# Reshaping a nanobody against a bacterial sulfurtransferase

The target is a bacterial sulfurtransferase: MNTELPERDGDGYLTDMNAWTPEVARAMAEDDEYELTDEKWQQILKAREYYDEFNVVPPIRKFSKYLGADQKAMFKLWLTGPMKPITKYGGLPKPTGCV

The starting nanobody, numbered sequentially along its chain: QVQLVESGGALVQPGGSLRLSCAASGFTIKYYSMRWYRQAPGKEREWVAAITALGSRVTYEDSVKGRFTISRDDARNTVYLQMNSLKPEDTAVYYCAASGWSSLRPGKDDETNIHWGQGTQVTVSS

Predicted structure:
């Protein structure tokens, strides 16, 4: 079954958070040629749990503690500042600080 | 075809136990928050329990806490509701639902649920 992508802004973020589903996230990543491994998925899902609990996107330092993960390991996994791909493919608001 | 199918509903005596199953086909539950609801005759459908996609958090409606347990088996693509110490007021049609908000608050049966089952009848009566 094909997943039609909801509207994305110029930075690739969903314009409506409520349009996010796991299938939308997979399709966004596929369209961007970005690999979502199981470990990346776990962090995306954990970021959505954080947002549900605290109603904000966390900075990387807080999020790494929430995960129980080492920040350097997260940079190796994502190969970039982790919070941008996490929030983009997690359908969360764009982070506003250091990622 | 995407489908959720509940099973295990039965007639039981007060104090009895039942285990409901909700089997998914056409999609994987692995990335979804899964929820149970119930609707008694003449009443609004109410939330009963939820489990996050990662299984990291479970929540329950107050009247079932300590008696009901939600669980998931992602390998079997199935969610369960173990119901112990059943009471007549637990009599209802029980529905499972999948929420596209994988980690967001369990709760209402409206905006966040993408897939719904057709329900299974649980009757608790002497």
């Amino acid at each position: 079954m094909n997943t039609e992508l909801p509207e994305r802004d110029g930075d690739g973020y969903l314009t409506d958070m409520n349009a996010w589903t796991p299938e939308v996230a997979r399709a966004m990543a596929e369209d961007d040629e970005y690999e979502l491994t199981d470990e990346k998925w776990q962090q995306i899902l954990k970021a959505r749990e954080y947002y549900d609990e605290f109603n904000v996107v966390p900075p990387i330092r807080k999020f790494s503690k929430y995960l129980g993960a080492d920040q350097k390991a997260m940079f190796k996994l994502w190969l970039t500042g982790p919070m941008k791909p996490i929030t983009k493919y997690g359908g969360l608001p764009k982070p506003t600080g250091c990622v | 075809q995407v489908q959720l199918v509940e099973s295990g509903g039965a007639l039981v005596q007060p104090g009895g136990s039942l285990r409901l199953s909700c089997a998914a086909s056409g999609f994987t539950i692995k990335y979804y928050s899964m929820r149970w609801y119930r609707q008694a005759p003449g009443k609004e459908r109410e939330w009963v329990a939820a489990i996050t996609a990662l299984g990291s958090r479970v929540t329950y409606e107050d009247s079932v806490k300590g008696r009901f347990t939600i669980s998931r088996d992602d390998a079997r693509n199935t969610v369960y509701l173990q119901m112990n110490s059943l009471k007549p007021e637990d009599t209802a049609v029980y529905y499972c639902a999948a929420s596209g908000w994988s980690s967001l608050r369990p709760g209402k049966d409206d905006e966040t649920n993408i897939h719904w089952g057709q329900g299974t009848q649980v009757t608790v009566s002497s």

All structures and binding outcomes here are computed predictions, not experimental measurements.

## Step 1: Y31N/T52N/S102N

What happens with a new asparagine in each of the binder's three CDR loops?

Prediction: Binding is greatly reduced in silico. In the parent, binder Y31 rests against target P22 and W41, binder T52 meets target E49, and binder S102 grazes target R48. The variant cannot be placed reliably on the target. Losing the aromatic ring may matter, but the three changes cannot be separated.

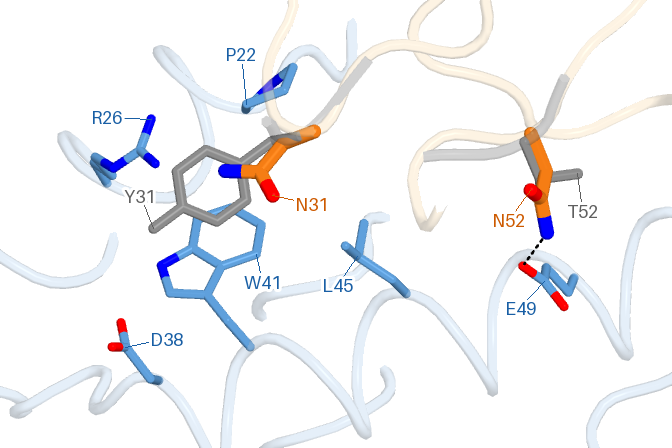
Y31N/T52N near target P22, W41 and E49, with old side chains gray, new ones orange and target residues blue. Only one of the repeated predictions is pictured each time, with dashes for its possible hydrogen bonds; the description keeps to bonds found in a majority of the models.

## Step 2: A53Y

How does tyrosine compare with alanine in CDR2?

Prediction: The two perform about equally in silico, so the parent stays. Binder Y53 keeps alanine's contact with target L45 and hydrogen-bonds to its backbone. Binder Y31 takes over from binder L54 against that leucine, while binder R57 loses its salt bridge to target D52. Gains and losses may cancel.

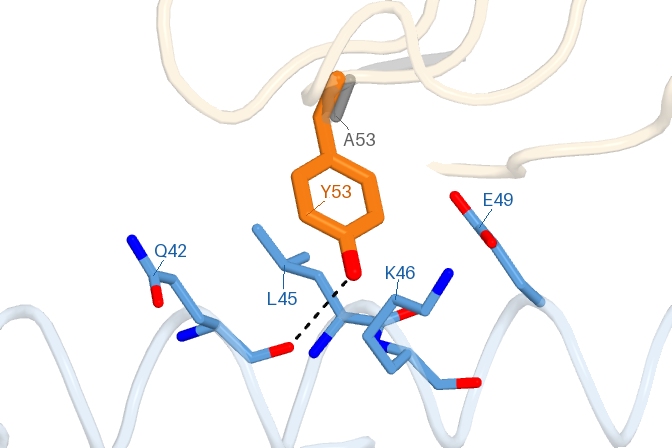
A53Y beside target Q42, L45, K46 and E49.

## Step 3: W101Q

What if the tryptophan in CDR3 becomes glutamine?

Prediction: Computed binding is essentially unchanged, and the change is not kept. Binder W101 lies against target M17 and N18. Glutamine instead hydrogen-bonds to target R48 and the backbones of N18 and W20, apparently an even trade of packing for polar contacts.

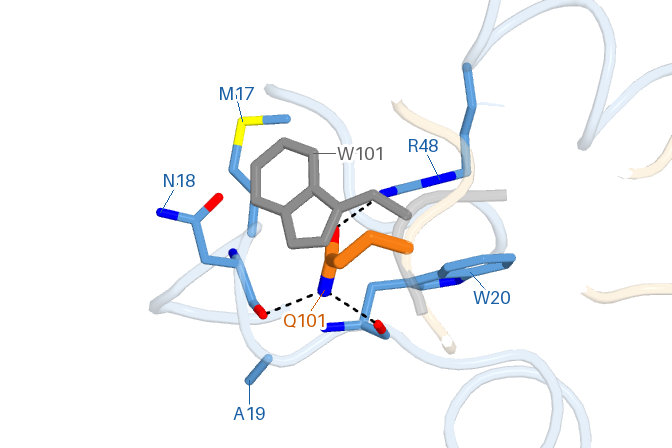
W101Q among target M17, N18, W20 and R48.

## Step 4: G100V

What comes of replacing the neighboring glycine with valine?

Prediction: Predicted binding is greatly improved, and this design becomes the parent. Binder G100 only skims target W20, T21, P22 and R48. Valine settles against W20, and its backbone hydrogen-bonds to R48. Binder W101 gains contact with target D52, although binder R57 loses its bridge there and binder I114 leaves target T21. Valine plausibly fills a small hydrophobic gap while stiffening the loop.

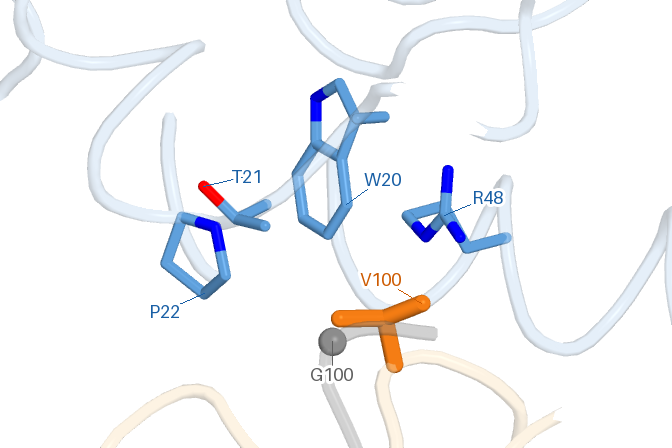
G100V beside target W20, T21, P22 and R48.

## Step 5: F27Y/Y31K/V100F

How do tyrosine and lysine in CDR1 fare alongside phenylalanine in CDR3?

Prediction: The variant underperforms the parent by a wide margin in silico. Binder F27 only brushes target E23, but the other changes replace binder Y31, against target P22 and W41, and binder V100, against target W20. No dependable bound arrangement emerges. Lost packing at 31 or crowding at 100 could be responsible.

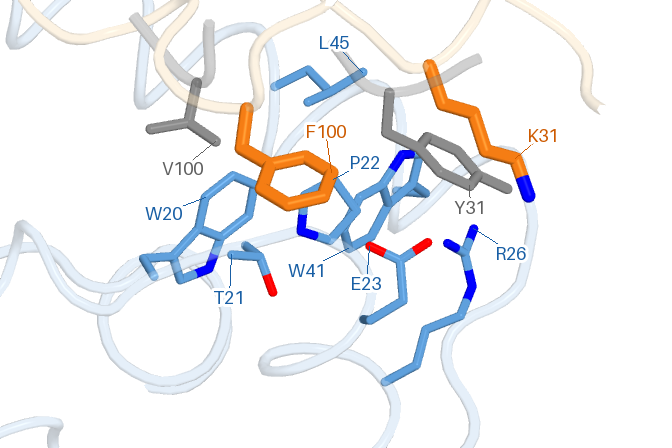
Y31K/V100F near target W20, P22 and W41.

## Step 6: S56K

What does a lysine do in place of this CDR2 serine?

Prediction: Modelled binding is sharply reduced. Binder S56 hydrogen-bonds to target E49, whereas lysine finds no lasting partner, although binder S102 now touches that glutamate. Opposite charges do not guarantee a salt bridge: lysine may be too long and mobile for this spot.

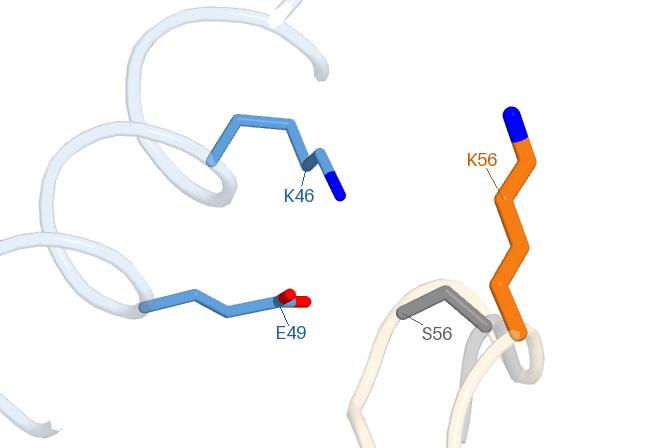
S56K near target K46 and E49.

## Step 7: S103H

And if a CDR3 serine becomes histidine?

Prediction: Predicted binding holds about level, and the parent stays. Both residues hydrogen-bond to target D52 through backbone and side chain. The histidine ring adds packing against that aspartate, with no evident benefit.

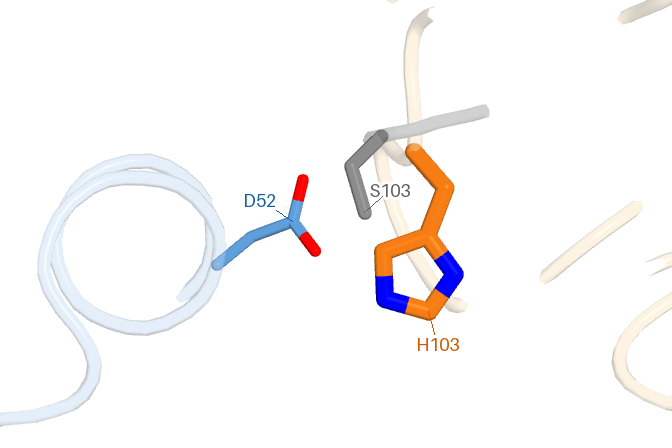
S103H beside target D52.

## Step 8: V100T/S102D/I114V

What follows when CDR3 takes threonine, aspartate and valine together?

Prediction: The variant roughly matches the parent in silico and is set aside. Binder T100, shaped much like valine, preserves the contacts with target W20 and R48 and adds T21. Binder D102 loses serine's backbone hydrogen bond to target D52 and brings negative charge close to target E49. Binder V114 gives up a marginal contact with target T21. The individual effects may be small or offsetting.

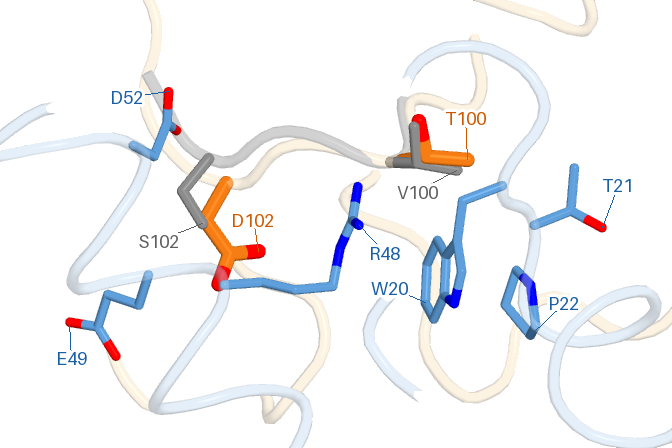
V100T/S102D near target W20, R48, E49 and D52.

## Step 9: W101R/S102Y/I114N

How does CDR3 respond to arginine, tyrosine and asparagine?

Prediction: Computed binding is reduced. In this parent, binder W101 spreads across target M17, R48, Y51, D52 and L92; arginine keeps only D52, forming a salt bridge. Binder Y102 adds packing against target L45, R48 and E49, but binder S56 loses its bond to that glutamate. Binder N114, like isoleucine, hardly reaches target T21. No single change can be blamed.

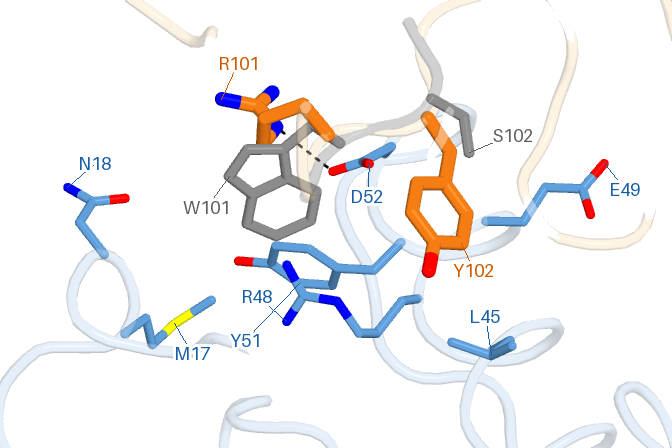
W101R/S102Y among target M17, L45, R48, E49 and D52.

## Step 10: V100Y

What does tyrosine do at binder position 100?

Prediction: Predicted binding is strongly reduced. Valine fits against target W20 with its backbone bonded to target R48, while the tyrosine variant yields no trustworthy complex. The ring may be too large for the space.

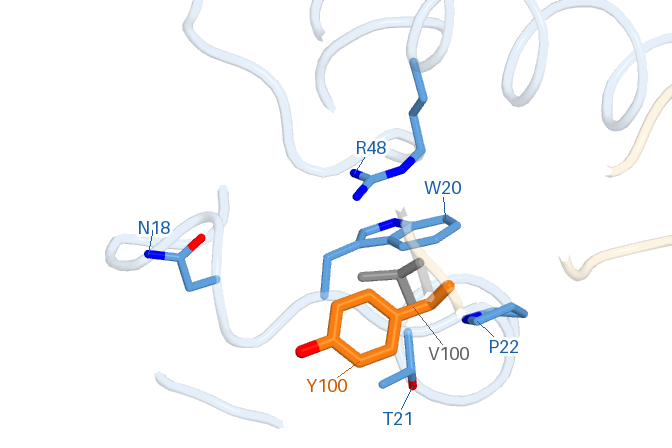
V100Y near target W20, T21, P22 and R48.

## Step 11: K30E/L54D/W101E

What is the effect of a new acidic residue in each CDR?

Prediction: This design heavily underperforms the parent in silico. Binder K30 ordinarily pairs with target D38, binder L54 lies along target Q42, L45 and K46, and binder W101 covers a patch including target D52. The variant has no reliable placement. Repulsion from the target's aspartates and lost hydrophobic packing are both plausible causes.

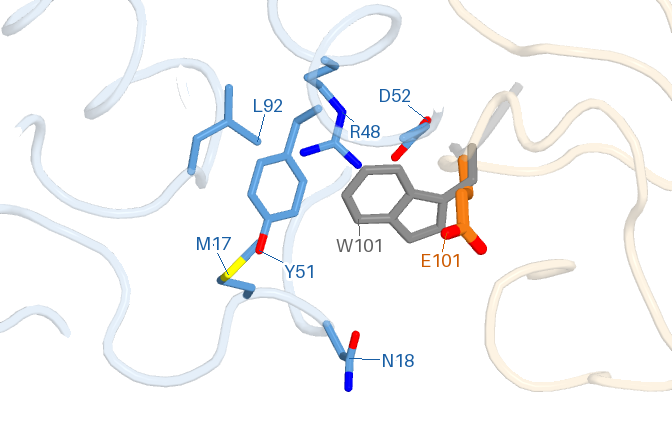
W101E among target M17, R48, Y51, D52 and L92.

## Step 12: V100W

How does tryptophan compare with valine at binder position 100?

Prediction: Modelled binding is greatly reduced. The parent's fit against target W20 and R48 gives way to an uncertain placement. Together with V100Y, this suggests a size limit that hydrophobic character cannot overcome.

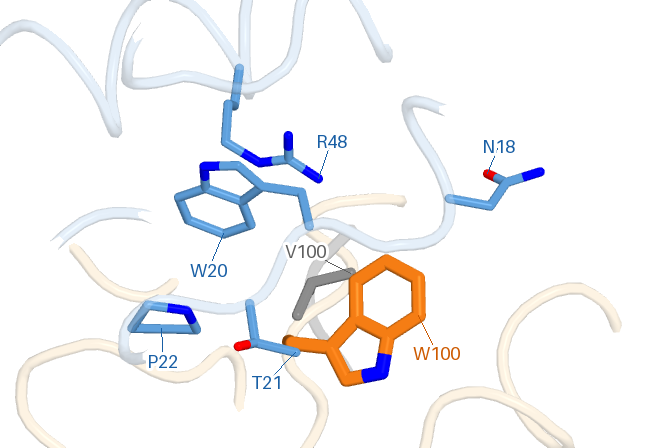
V100W near target W20, T21, P22 and R48.

## Step 13: W101R/S102Y/P106Y

What happens when CDR3 receives an arginine and two tyrosines?

Prediction: The variant outperforms the parent in silico, and all three changes carry forward. Binder R101 narrows tryptophan's broad contact to target D52. Binder Y102 keeps the backbone bond to that aspartate and spans target W20, L45, R48 and E49. Binder Y106 also reaches target D52, whereas proline has no stable contact.

Elsewhere, binder Y31 gains a hydrogen bond to target D38, and binder L54 leaves target K46. Target E49 trades its bond with binder S56 for a salt bridge with binder R57, which also sits near the like-charged target K46. Step 9 shares W101R/S102Y, so the difference points to adding Y106, retaining I114, or both.

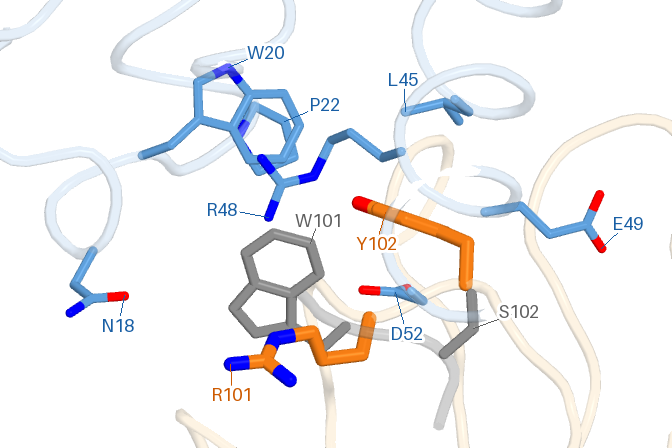
W101R/S102Y among target W20, L45, R48, E49 and D52.

## Step 14: Y102N

What if binder position 102 now carries asparagine?

Prediction: Predicted binding is reduced. Asparagine retains the backbone bond to target D52 and contact with E49, but no longer reaches W20, L45 or R48. Several neighboring contacts revert, including the return of binder S56 to target E49 in place of binder R57. This single change suggests that tyrosine helps by spanning the target's loop and helix.

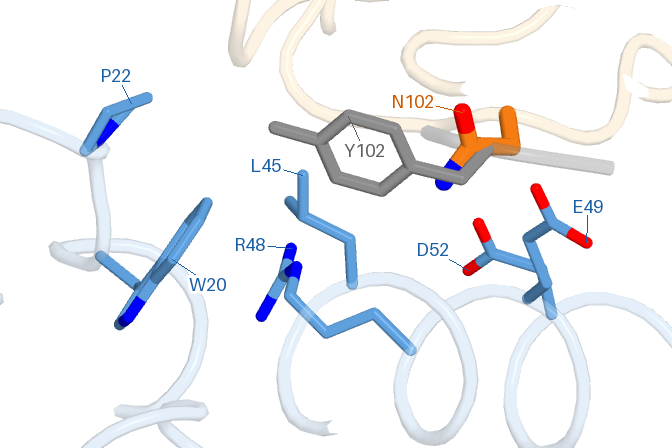
Y102N beside target W20, L45, R48, E49 and D52.

## Step 15: L54V

What does shortening this CDR2 leucine to valine do?

Prediction: Computed binding is about the same, so the parent stays. Binder L54 touches target W41, Q42 and L45, while valine touches L45 and K46. Binder Y31 loses its bond to target D38, and binder R105 its bridge to target E53. The contacts do not explain why these losses cost so little.

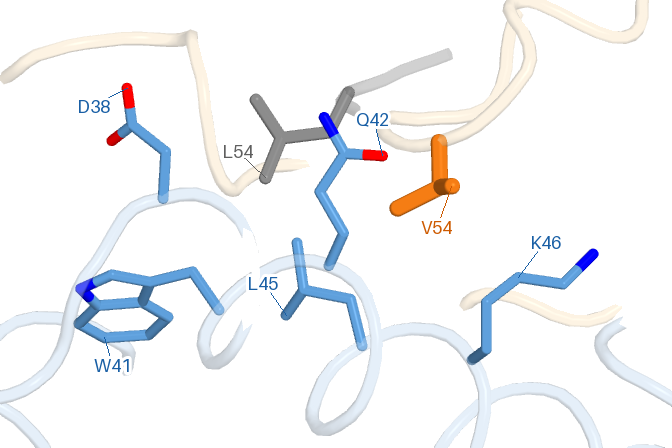
L54V near target W41, Q42, L45 and K46.

## Step 16: S103R

How does arginine fare at binder position 103?

Prediction: It underperforms serine in silico. Binder S103 hydrogen-bonds to target E53 and, through its own backbone, to target D52. Arginine still lies against both but replaces those bonds with one to the D52 backbone. Hydrogen-bond geometry seems to matter more here than complementary charge.

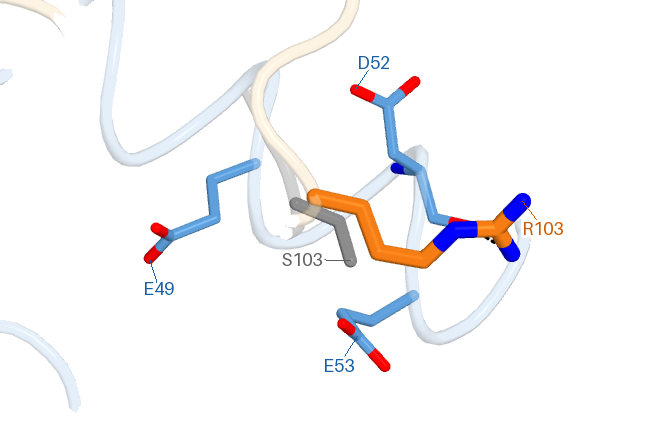
S103R near target E49, D52 and E53.

## The resulting design

The best design carries G100V/W101R/S102Y/P106Y. It far outperforms the start in silico, and its interface is predicted with confidence.

Its sequence: QVQLVESGGALVQPGGSLRLSCAASGFTIKYYSMRWYRQAPGKEREWVAAITALGSRVTYEDSVKGRFTISRDDARNTVYLQMNSLKPEDTAVYYCAASVRYSLRYGKDDETNIHWGQGTQVTVSS

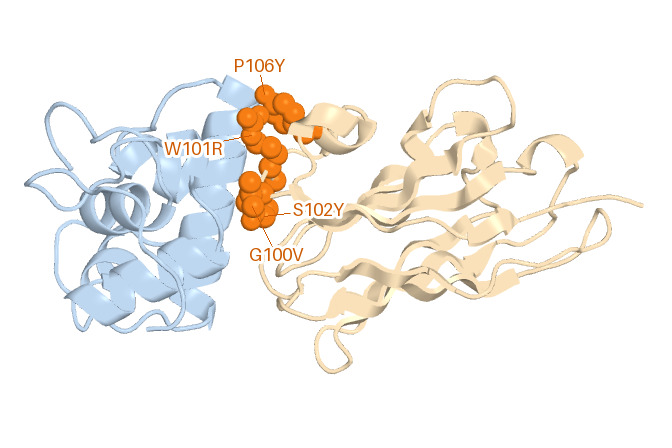
The final complex, with the target pale blue, the binder pale orange and the side chains of G100V/W101R/S102Y/P106Y as orange spheres.

## What does this target want from a binder?

The predictions favor a compact, branched residue at binder position 100, against target W20. Valine gives the largest gain, and threonine appears tolerated in combination. They also favor tyrosine at binder 102, spanning target W20 and the helix around L45. Binder R101, S103, R105 and Y106 gather around target D52 and E53, although the separate worth of R101 and Y106 is unresolved.

Outside CDR3, the favored design keeps aromatic binder Y31 and Y32 against target P22, positive binder K30 and R57 opposite target D38 and E49 respectively, and an aliphatic residue at binder 54 against target L45.

The predictions disfavor aromatic rings at binder 100, lysine at 56, arginine at 103 and asparagine in place of Y102. Replacing binder Y31 or making 30, 54 and 101 acidic also looks risky, though that evidence comes only from combined changes.